# Design review: a minibinder for an LprI-like protein

The target is Lysozyme inhibitor LprI-like N-terminal domain-containing protein, from Pseudomonadota.

Target sequence: MNHNLIACLLAFTTLQALATETSQSCFDHAETQLAISLCSSADNQTADQELNSVYQAVLNKHANDKKFIENIKLAQRAWLKWRDAEMAAIYPEQKQAEFYGSSFAGCWSGQLATLTRERTLQLRKWLDGVEEGDICAGSIPFKTSDQP

Starting binder sequence: SERERKILSYLGQLVYLKGKARILGNALKADQEIYKSASGGDAEETKEAIDETKEDLKETAEEIAKVEAKLAAVLA

This is the structural model for those sequences.
């Protein structure tokens, strides 16, 4: 194995280790496009895990409201379909993994993480509540005095 | 070198494809949970989404295998 092959393999294994850090620490140490892409992919996984955690928390907190549970499940399914359609509009050639060049893995991950975190914020209202006096809140709960 | 460029390209493709597979797997789990309580037209739409996601996962897994084989060949 020549020097250049060894260097590429060592860089890849080192970059995978960096991707297990916090997102900010990962990006602070990233010096190549591959390293940036690994950080973005790990950050996207974090965003997806947070969405799934918040969604499940909403279902658990409101479990006795059967009408709400039915509607929020349908809303989540519609959001998943919308998310995939939005990504397909941004990256119509995404089935060709090499089409967009060396930055694609990072960019794709970043775009998806952004959409995912926006949805998580929407869902958090059902956990955290909105300010009392919001006459447009509908069924969204109001904040309590013991919430952070 | 061209060999180095190919290796970096294959590694980048794998980052994308493996990330995509993880996201599709989580979407499949979410739709499967929705399907358990769905009825009528909502159940049918959710089943279609499940089937499509399973096919996308299969295709993604096949692409991962192809790129891993290309990477192994260049490293040999």

Every structure and binding outcome here is computed rather than measured.

## 1. L8G+I23A+E45D

On the binder's first helix, L8 has no stable target contact and I23 rests against target D48 and L112. On the second, E45 lies against target R77. Together, the changes are predicted to be detrimental to binding relative to the start, which remains the incumbent.

A23 only grazes target R83, W108 and L112, and D45 scarcely reaches target R77. Shorter side chains probably loosen the packing, and glycine may destabilize the helix.

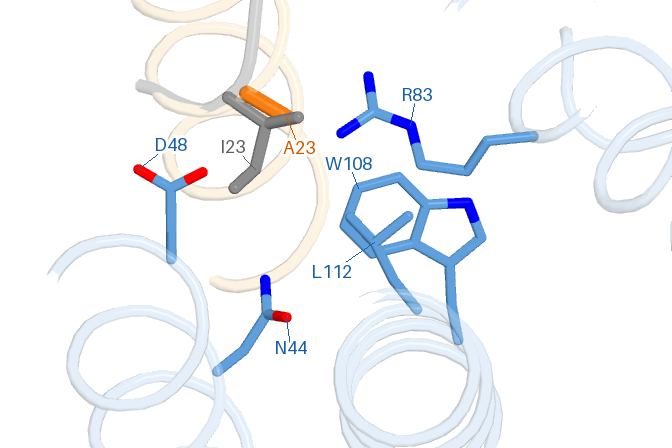
I23A near target N44, D48, R83, W108 and L112, with the old side chain gray, the new one orange and target residues blue. Dashes in these pictures mark polar contacts in a single prediction; only those that persist from model to model count as bonds in the text.

## 2. A30V

Binder A30, on the first helix, makes no lasting contact with the target. With A30V, predicted binding improves, and this mutant becomes the incumbent.

V30 meets target N52 and Y55, and binder I34 reaches target L59, although some contacts with the target loop at Q94, A97 and E98 lapse. The larger nonpolar side chain likely buries surface that alanine cannot reach.

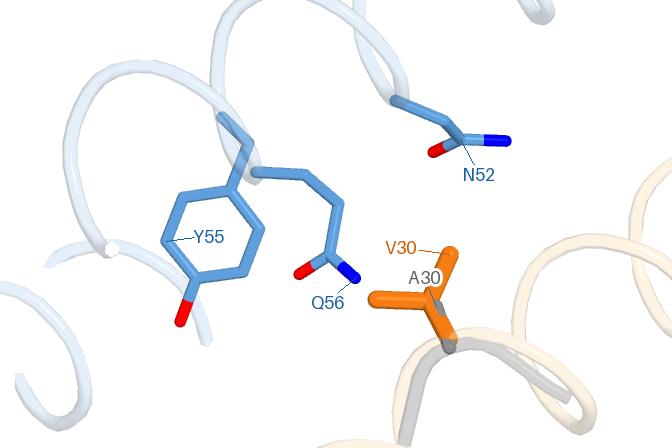
A30V beside target N52, Y55 and Q56, with the old binder overlaid on the new pose.

## 3. V15K+G19Q+R22Y

Along the first helix, binder V15 nestles among target S37, L38 and A105, G19 skims target S41, and R22 leans on target Q45. The changes are expected to make the binder less potent than the incumbent and are dropped.

Q19 hydrogen-bonds to target S41 and Q45, and Y22 to target Q49, but K15 retains only target L38. Placing a charge in a largely nonpolar site may cost more than the new bonds repay.

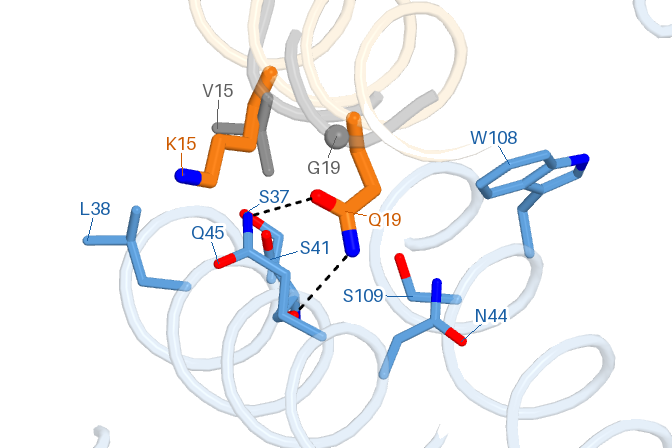
V15K+G19Q among target S37, L38, S41, N44, Q45 and W108.

## 4. Y16F+R22K

Binder Y16, on the first helix, sits against target A97, F104, A105 and W108, while R22 touches target Q45. In the predictions this pair roughly matches the incumbent, which stays.

F16 keeps target F104, A105 and W108, and K22 keeps target Q45. This suggests that the ring at position 16 matters more than its hydroxyl.

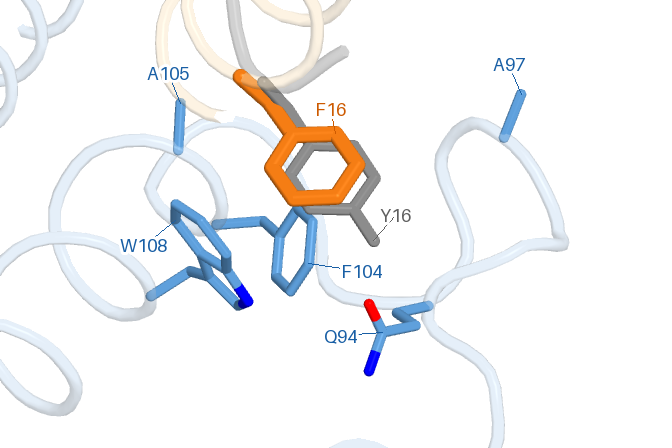
Y16F with target Q94, A97, F104, A105 and W108.

## 5. E33D

Binder E33, late in the first helix, just brushes target Q56. Computed affinity for E33D is greatly diminished versus the incumbent, so glutamate stays.

D33 has no stable target contact, but losing so faint a touch does not explain so large a drop. Aspartate's weaker preference for helices may contribute.

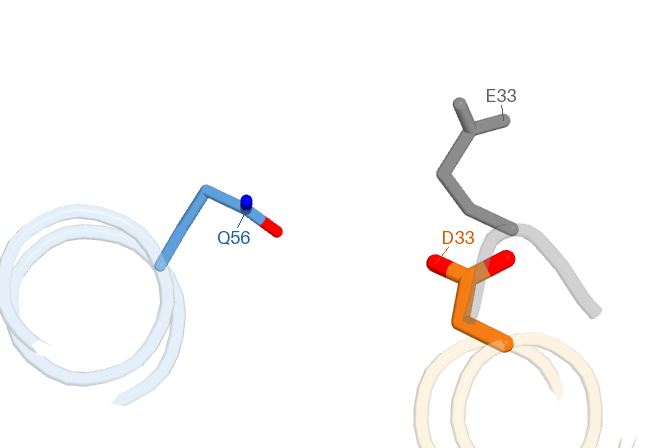
E33D near target Q56.

## 6. S9D+V15A

On the first helix, binder S9 grazes target E98, and V15 fits against target S37, L38 and A105. The mutant is expected to bind far less avidly than the incumbent and is set aside.

The binder shifts. D9 has no lasting partner, and A15 trades valine's packing for a backbone hydrogen bond to target S41. Lost nonpolar contact and repulsion from target E98 are both plausible causes.

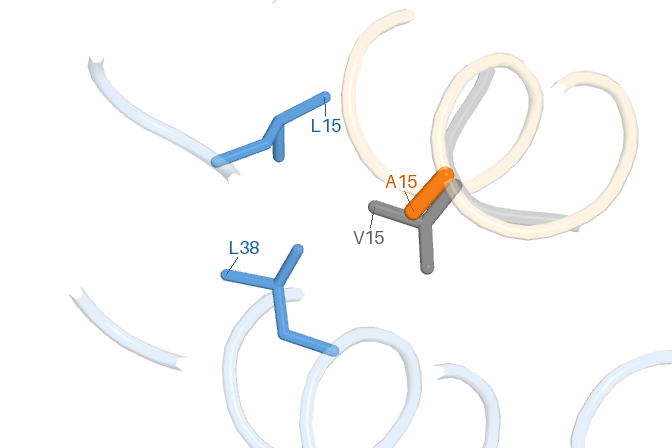
V15A near target L15 and L38, with the old binder overlaid on the new pose.

## 7. V15M

Binder V15, in contact with target S37, L38 and A105, now changes alone. V15M is predicted to be highly detrimental to binding, and the incumbent stands.

M15 still meets target S37 and L38 but misses A105, and binder V30 parts from target N52 and Y55. Being hydrophobic is apparently not enough, and the site seems to prefer a compact shape.

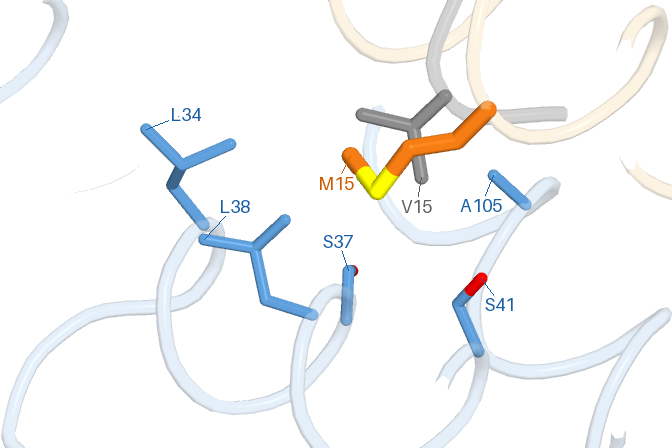
V15M among target L34, S37, L38, S41 and A105.

## 8. V15S

A small polar side chain replaces binder V15 beside target S37, L38 and A105. Modelled binding deteriorates sharply versus the incumbent, which keeps its place.

The binder moves, and S15 only skims target S37, L38 and S41. Serine probably lacks the nonpolar bulk to seat the helix here.

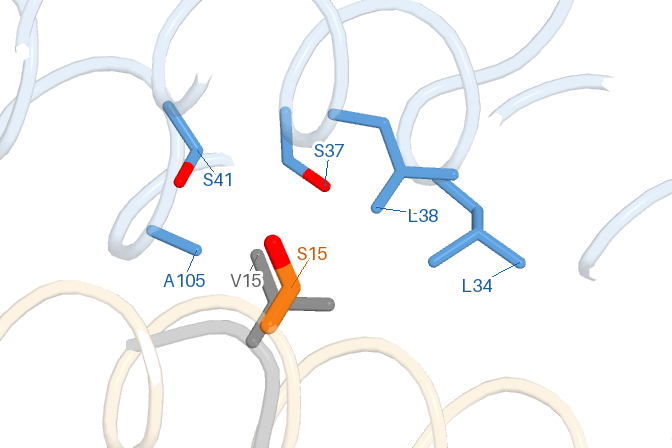
V15S among target L34, S37, L38, S41 and A105.

## 9. V15L+Y16L+K20I

Binder V15 contacts target S37, L38 and A105, and Y16 contacts target A97, F104, A105 and W108. A turn further along, binder K20 also lies on target W108. The changes are predicted to leave the binder far less potent than the incumbent and are not kept.

The binder docks differently, with L15 on target N44, L16 on target W108 and L112, and I20 on target L80. The original placement likely depends on specific side-chain shapes, though no single change can be blamed.

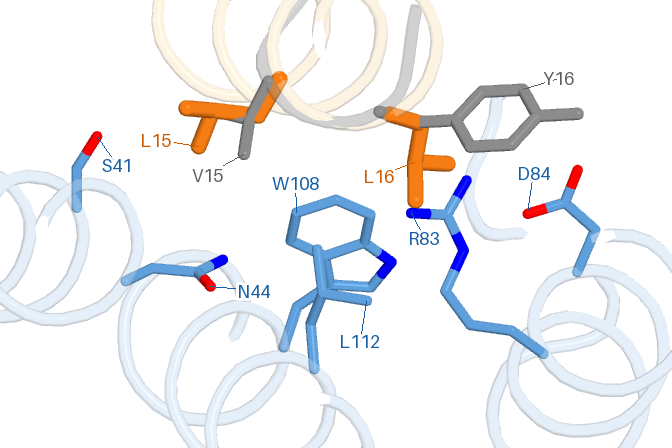
V15L+Y16L near target N44, R83, W108 and L112, with the old binder overlaid on the new pose.

## 10. L11W+Y16N

Binder L11, on the first helix, touches target L34, and Y16 lies against target A97, F104, A105 and W108. In predicted binding, the pair underperforms the incumbent by a wide margin and is dropped.

W11 merely brushes target S41 and Q45, while N16 hydrogen-bonds to target R83 and meets W108 and L112. The binder slides and its V15 loses its packing, perhaps through added bulk at 11, the missing ring at 16, or both.

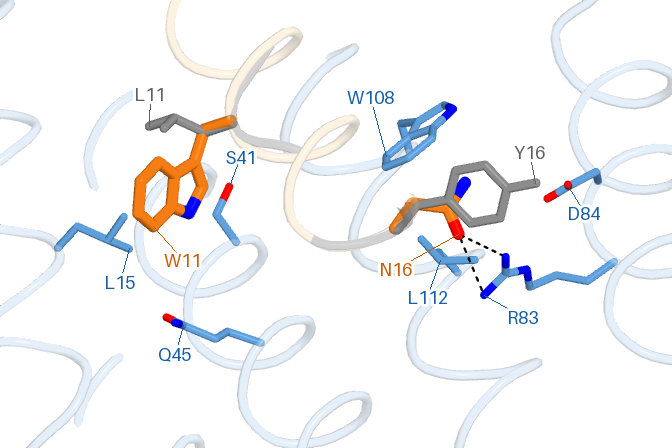
L11W+Y16N near target S41, Q45, R83, W108 and L112, with the old binder overlaid on the new pose.

## 11. E52D

Binder E52, on the second helix, forms a salt bridge with target K81. Computed affinity is about the same with E52D, and the incumbent is unchanged.

The shorter D52 loses the bridge, while binder L11 gains target F12 and Y16 bonds to the backbone of target Q94. Either the bridge contributes little or these gains offset it.

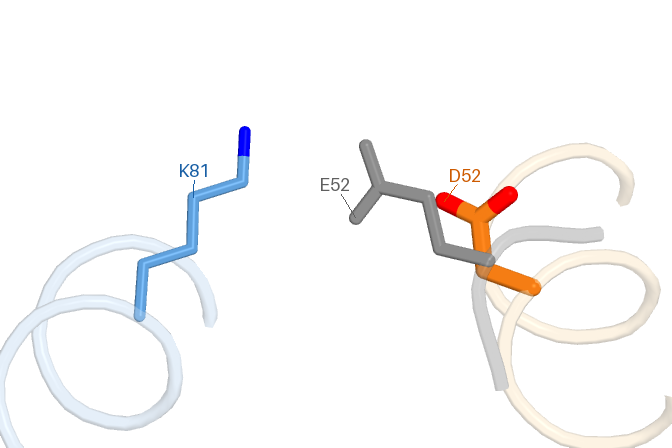
E52D near target K81.

## 12. Q13R+E33Q+D42E

On the first helix, binder Q13 lightly touches target A97 and E98, and E33 grazes target Q56. On the second, D42 forms a salt bridge with target K73. The mutant is expected to bind much as the incumbent does and is not carried forward.

R13 hydrogen-bonds to the target backbone at Q94 and K95, and E42 preserves the bridge. Q33 loses target Q56, which suggests that this contact is dispensable, though the other changes could mask a cost.

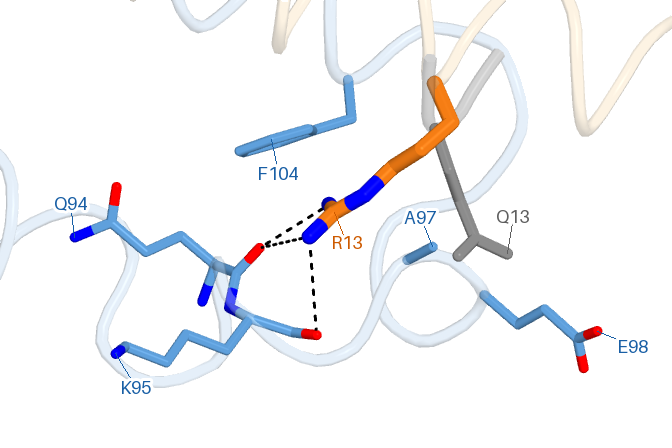
Q13R with target Q94, K95, A97, E98 and F104.

## 13. K20M+D42K+E59T

Binder K20 rests on target W108, while D42 and E59, on the second helix, form salt bridges with target K73 and K95 respectively. The set is predicted to be strongly detrimental to binding, so the incumbent remains.

The binder adopts another pose, with M20 on target L80, K42 paired with target E70, and T59 unpartnered. Removing acids that face target lysines may undo the original alignment, but K20M could also contribute.

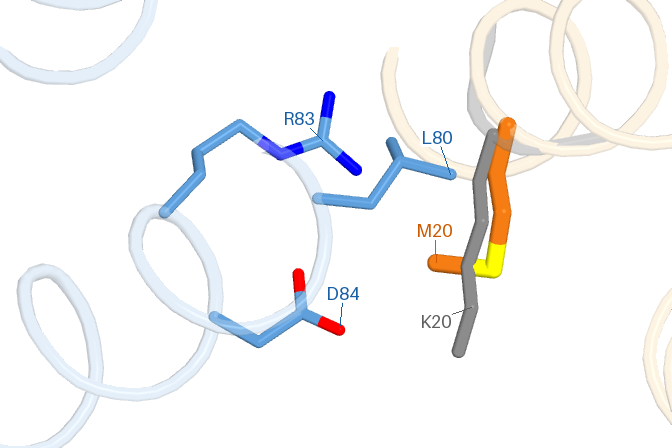
K20M near target L80, R83 and D84, with the old binder overlaid on the new pose.

## 14. V15F+E45Y+A49E

Binder V15 sits among target S37, L38 and A105. On the second helix, E45 skims target L74 and R77, and A49 just reaches target R77. Modelled binding deteriorates greatly versus the incumbent, and none of the changes is kept.

Y45 lies against target R77 and E49 pairs with target K81, but the binder shifts, leaving F15 on target L34 and L38. The ring is probably too large for valine's site.

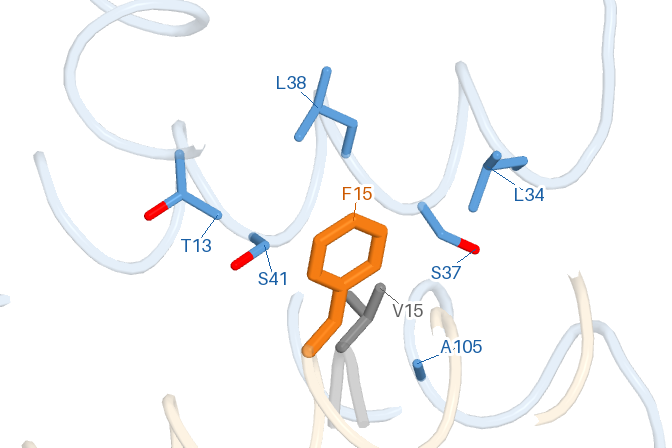
V15F among target T13, L34, S37, L38, S41 and A105.

## 15. K20R+R22D+D42N

Binder K20 touches target W108, R22 touches target Q45, and D42 pairs with target K73. The changes are predicted to make the binder more potent, and this mutant becomes the incumbent.

R20 and D22 keep their predecessors' partners. N42 gives up the salt bridge to meet target L74 and hydrogen-bond to target R77 through both side chain and backbone. Binder Y16 also bonds to the backbone of target Q94, while V30 leaves target N52 and Y55. The new hydrogen bonds may explain the gain, but no mutant separates these changes.

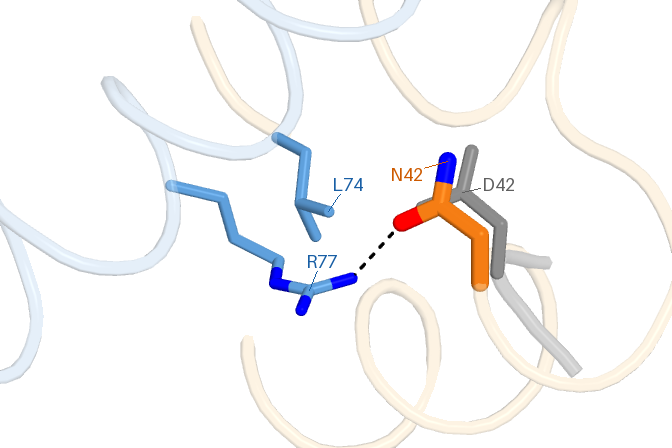
D42N with target L74 and R77, with the old binder overlaid on the new pose.

## 16. Y16M

Binder Y16 now hydrogen-bonds to the backbone of target Q94 and lies against target Q94, A97, F104, A105 and W108. In the predictions, Y16M falls far short of the incumbent and is discarded.

M16 retains only target W108, the binder shifts, and its V15 loses target A105. A flexible chain apparently cannot replace the broad, flat ring.

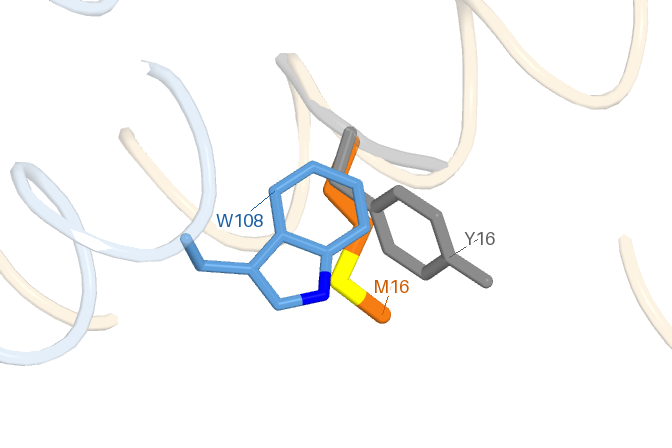
Y16M beside target W108, with the old binder overlaid on the new pose.

## 17. Y16V

Valine replaces binder Y16, which spans the target surface from Q94 and A97 to F104, A105 and W108. Computed affinity is greatly diminished versus the incumbent, so tyrosine stays.

V16 holds only target W108, and the displaced binder loses contacts with target L34, S37 and E98. Valine seems too small to cover this patch and anchor the helix.

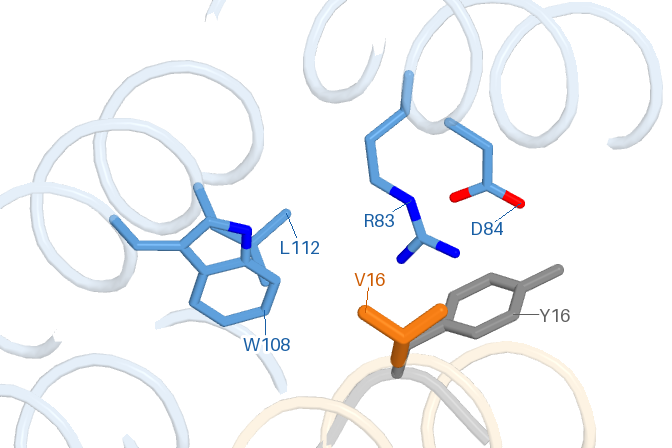
Y16V near target R83, D84, W108 and L112, with the old binder overlaid on the new pose.

## 18. D22F+D31Y

On the first helix, binder D22 contacts target Q45, and D31 only grazes target R77 and L80. The mutant is expected to bind more avidly than the incumbent and replaces it.

F22 covers target Q45 and Q49, and Y31 settles against target R77 and L80. Binder L11 and V15 also gain target L9 and F12 respectively. The rings likely bury more surface along these target side chains than aspartates can, though their separate contributions are unknown.

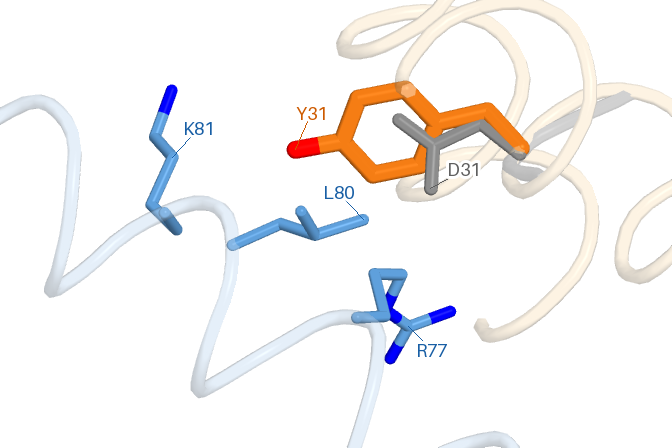
D31Y with target R77, L80 and K81.

## The resulting design and what the predictions favor

The best design overall carries K20R+R22F+A30V+D31Y+D42N relative to the start. It is predicted to bind far better than the start, and its interface is modelled with confidence.

Final binder sequence: SERERKILSYLGQLVYLKGRAFILGNALKVYQEIYKSASGGNAEETKEAIDETKEDLKETAEEIAKVEAKLAAVLA

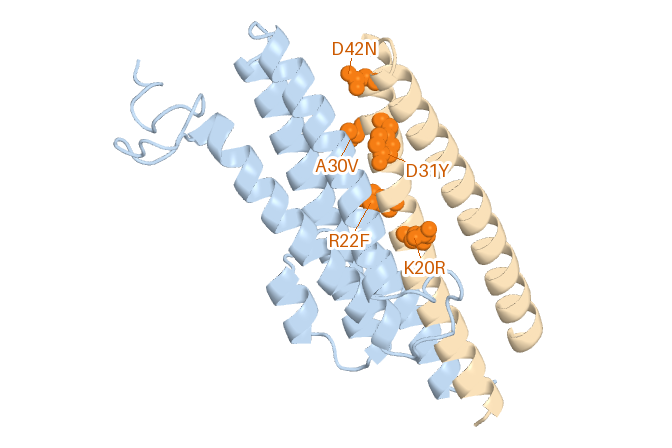
The whole final complex, with the target pale blue, the binder pale orange and side chains that differ from the start as orange spheres.

The predictions favor a first helix anchored by binder positions 15 and 16. Valine suits 15, against target F12, S37, L38 and A105, and every replacement tried loses the A105 packing. Position 16 calls for an aromatic ring against target F104, A105 and W108. Tyrosine can also bond to the backbone of target Q94, but phenylalanine appears tolerated.

Around this core, the predictions favor binder V30, which helps as a single change and ends up against target L80. Support for the binder's rings at 22 and 31, R20 on target W108, and N42 at target R77 comes only from combined changes, as does the case for keeping binder L11, I23 and E59.

The predictions argue against smaller, longer, bulkier or charged side chains at binder position 15, nonaromatic ones at 16, and aspartate at 33. In these mutants, extra hydrogen bonds or salt bridges never make up for disturbed packing at 15 and 16.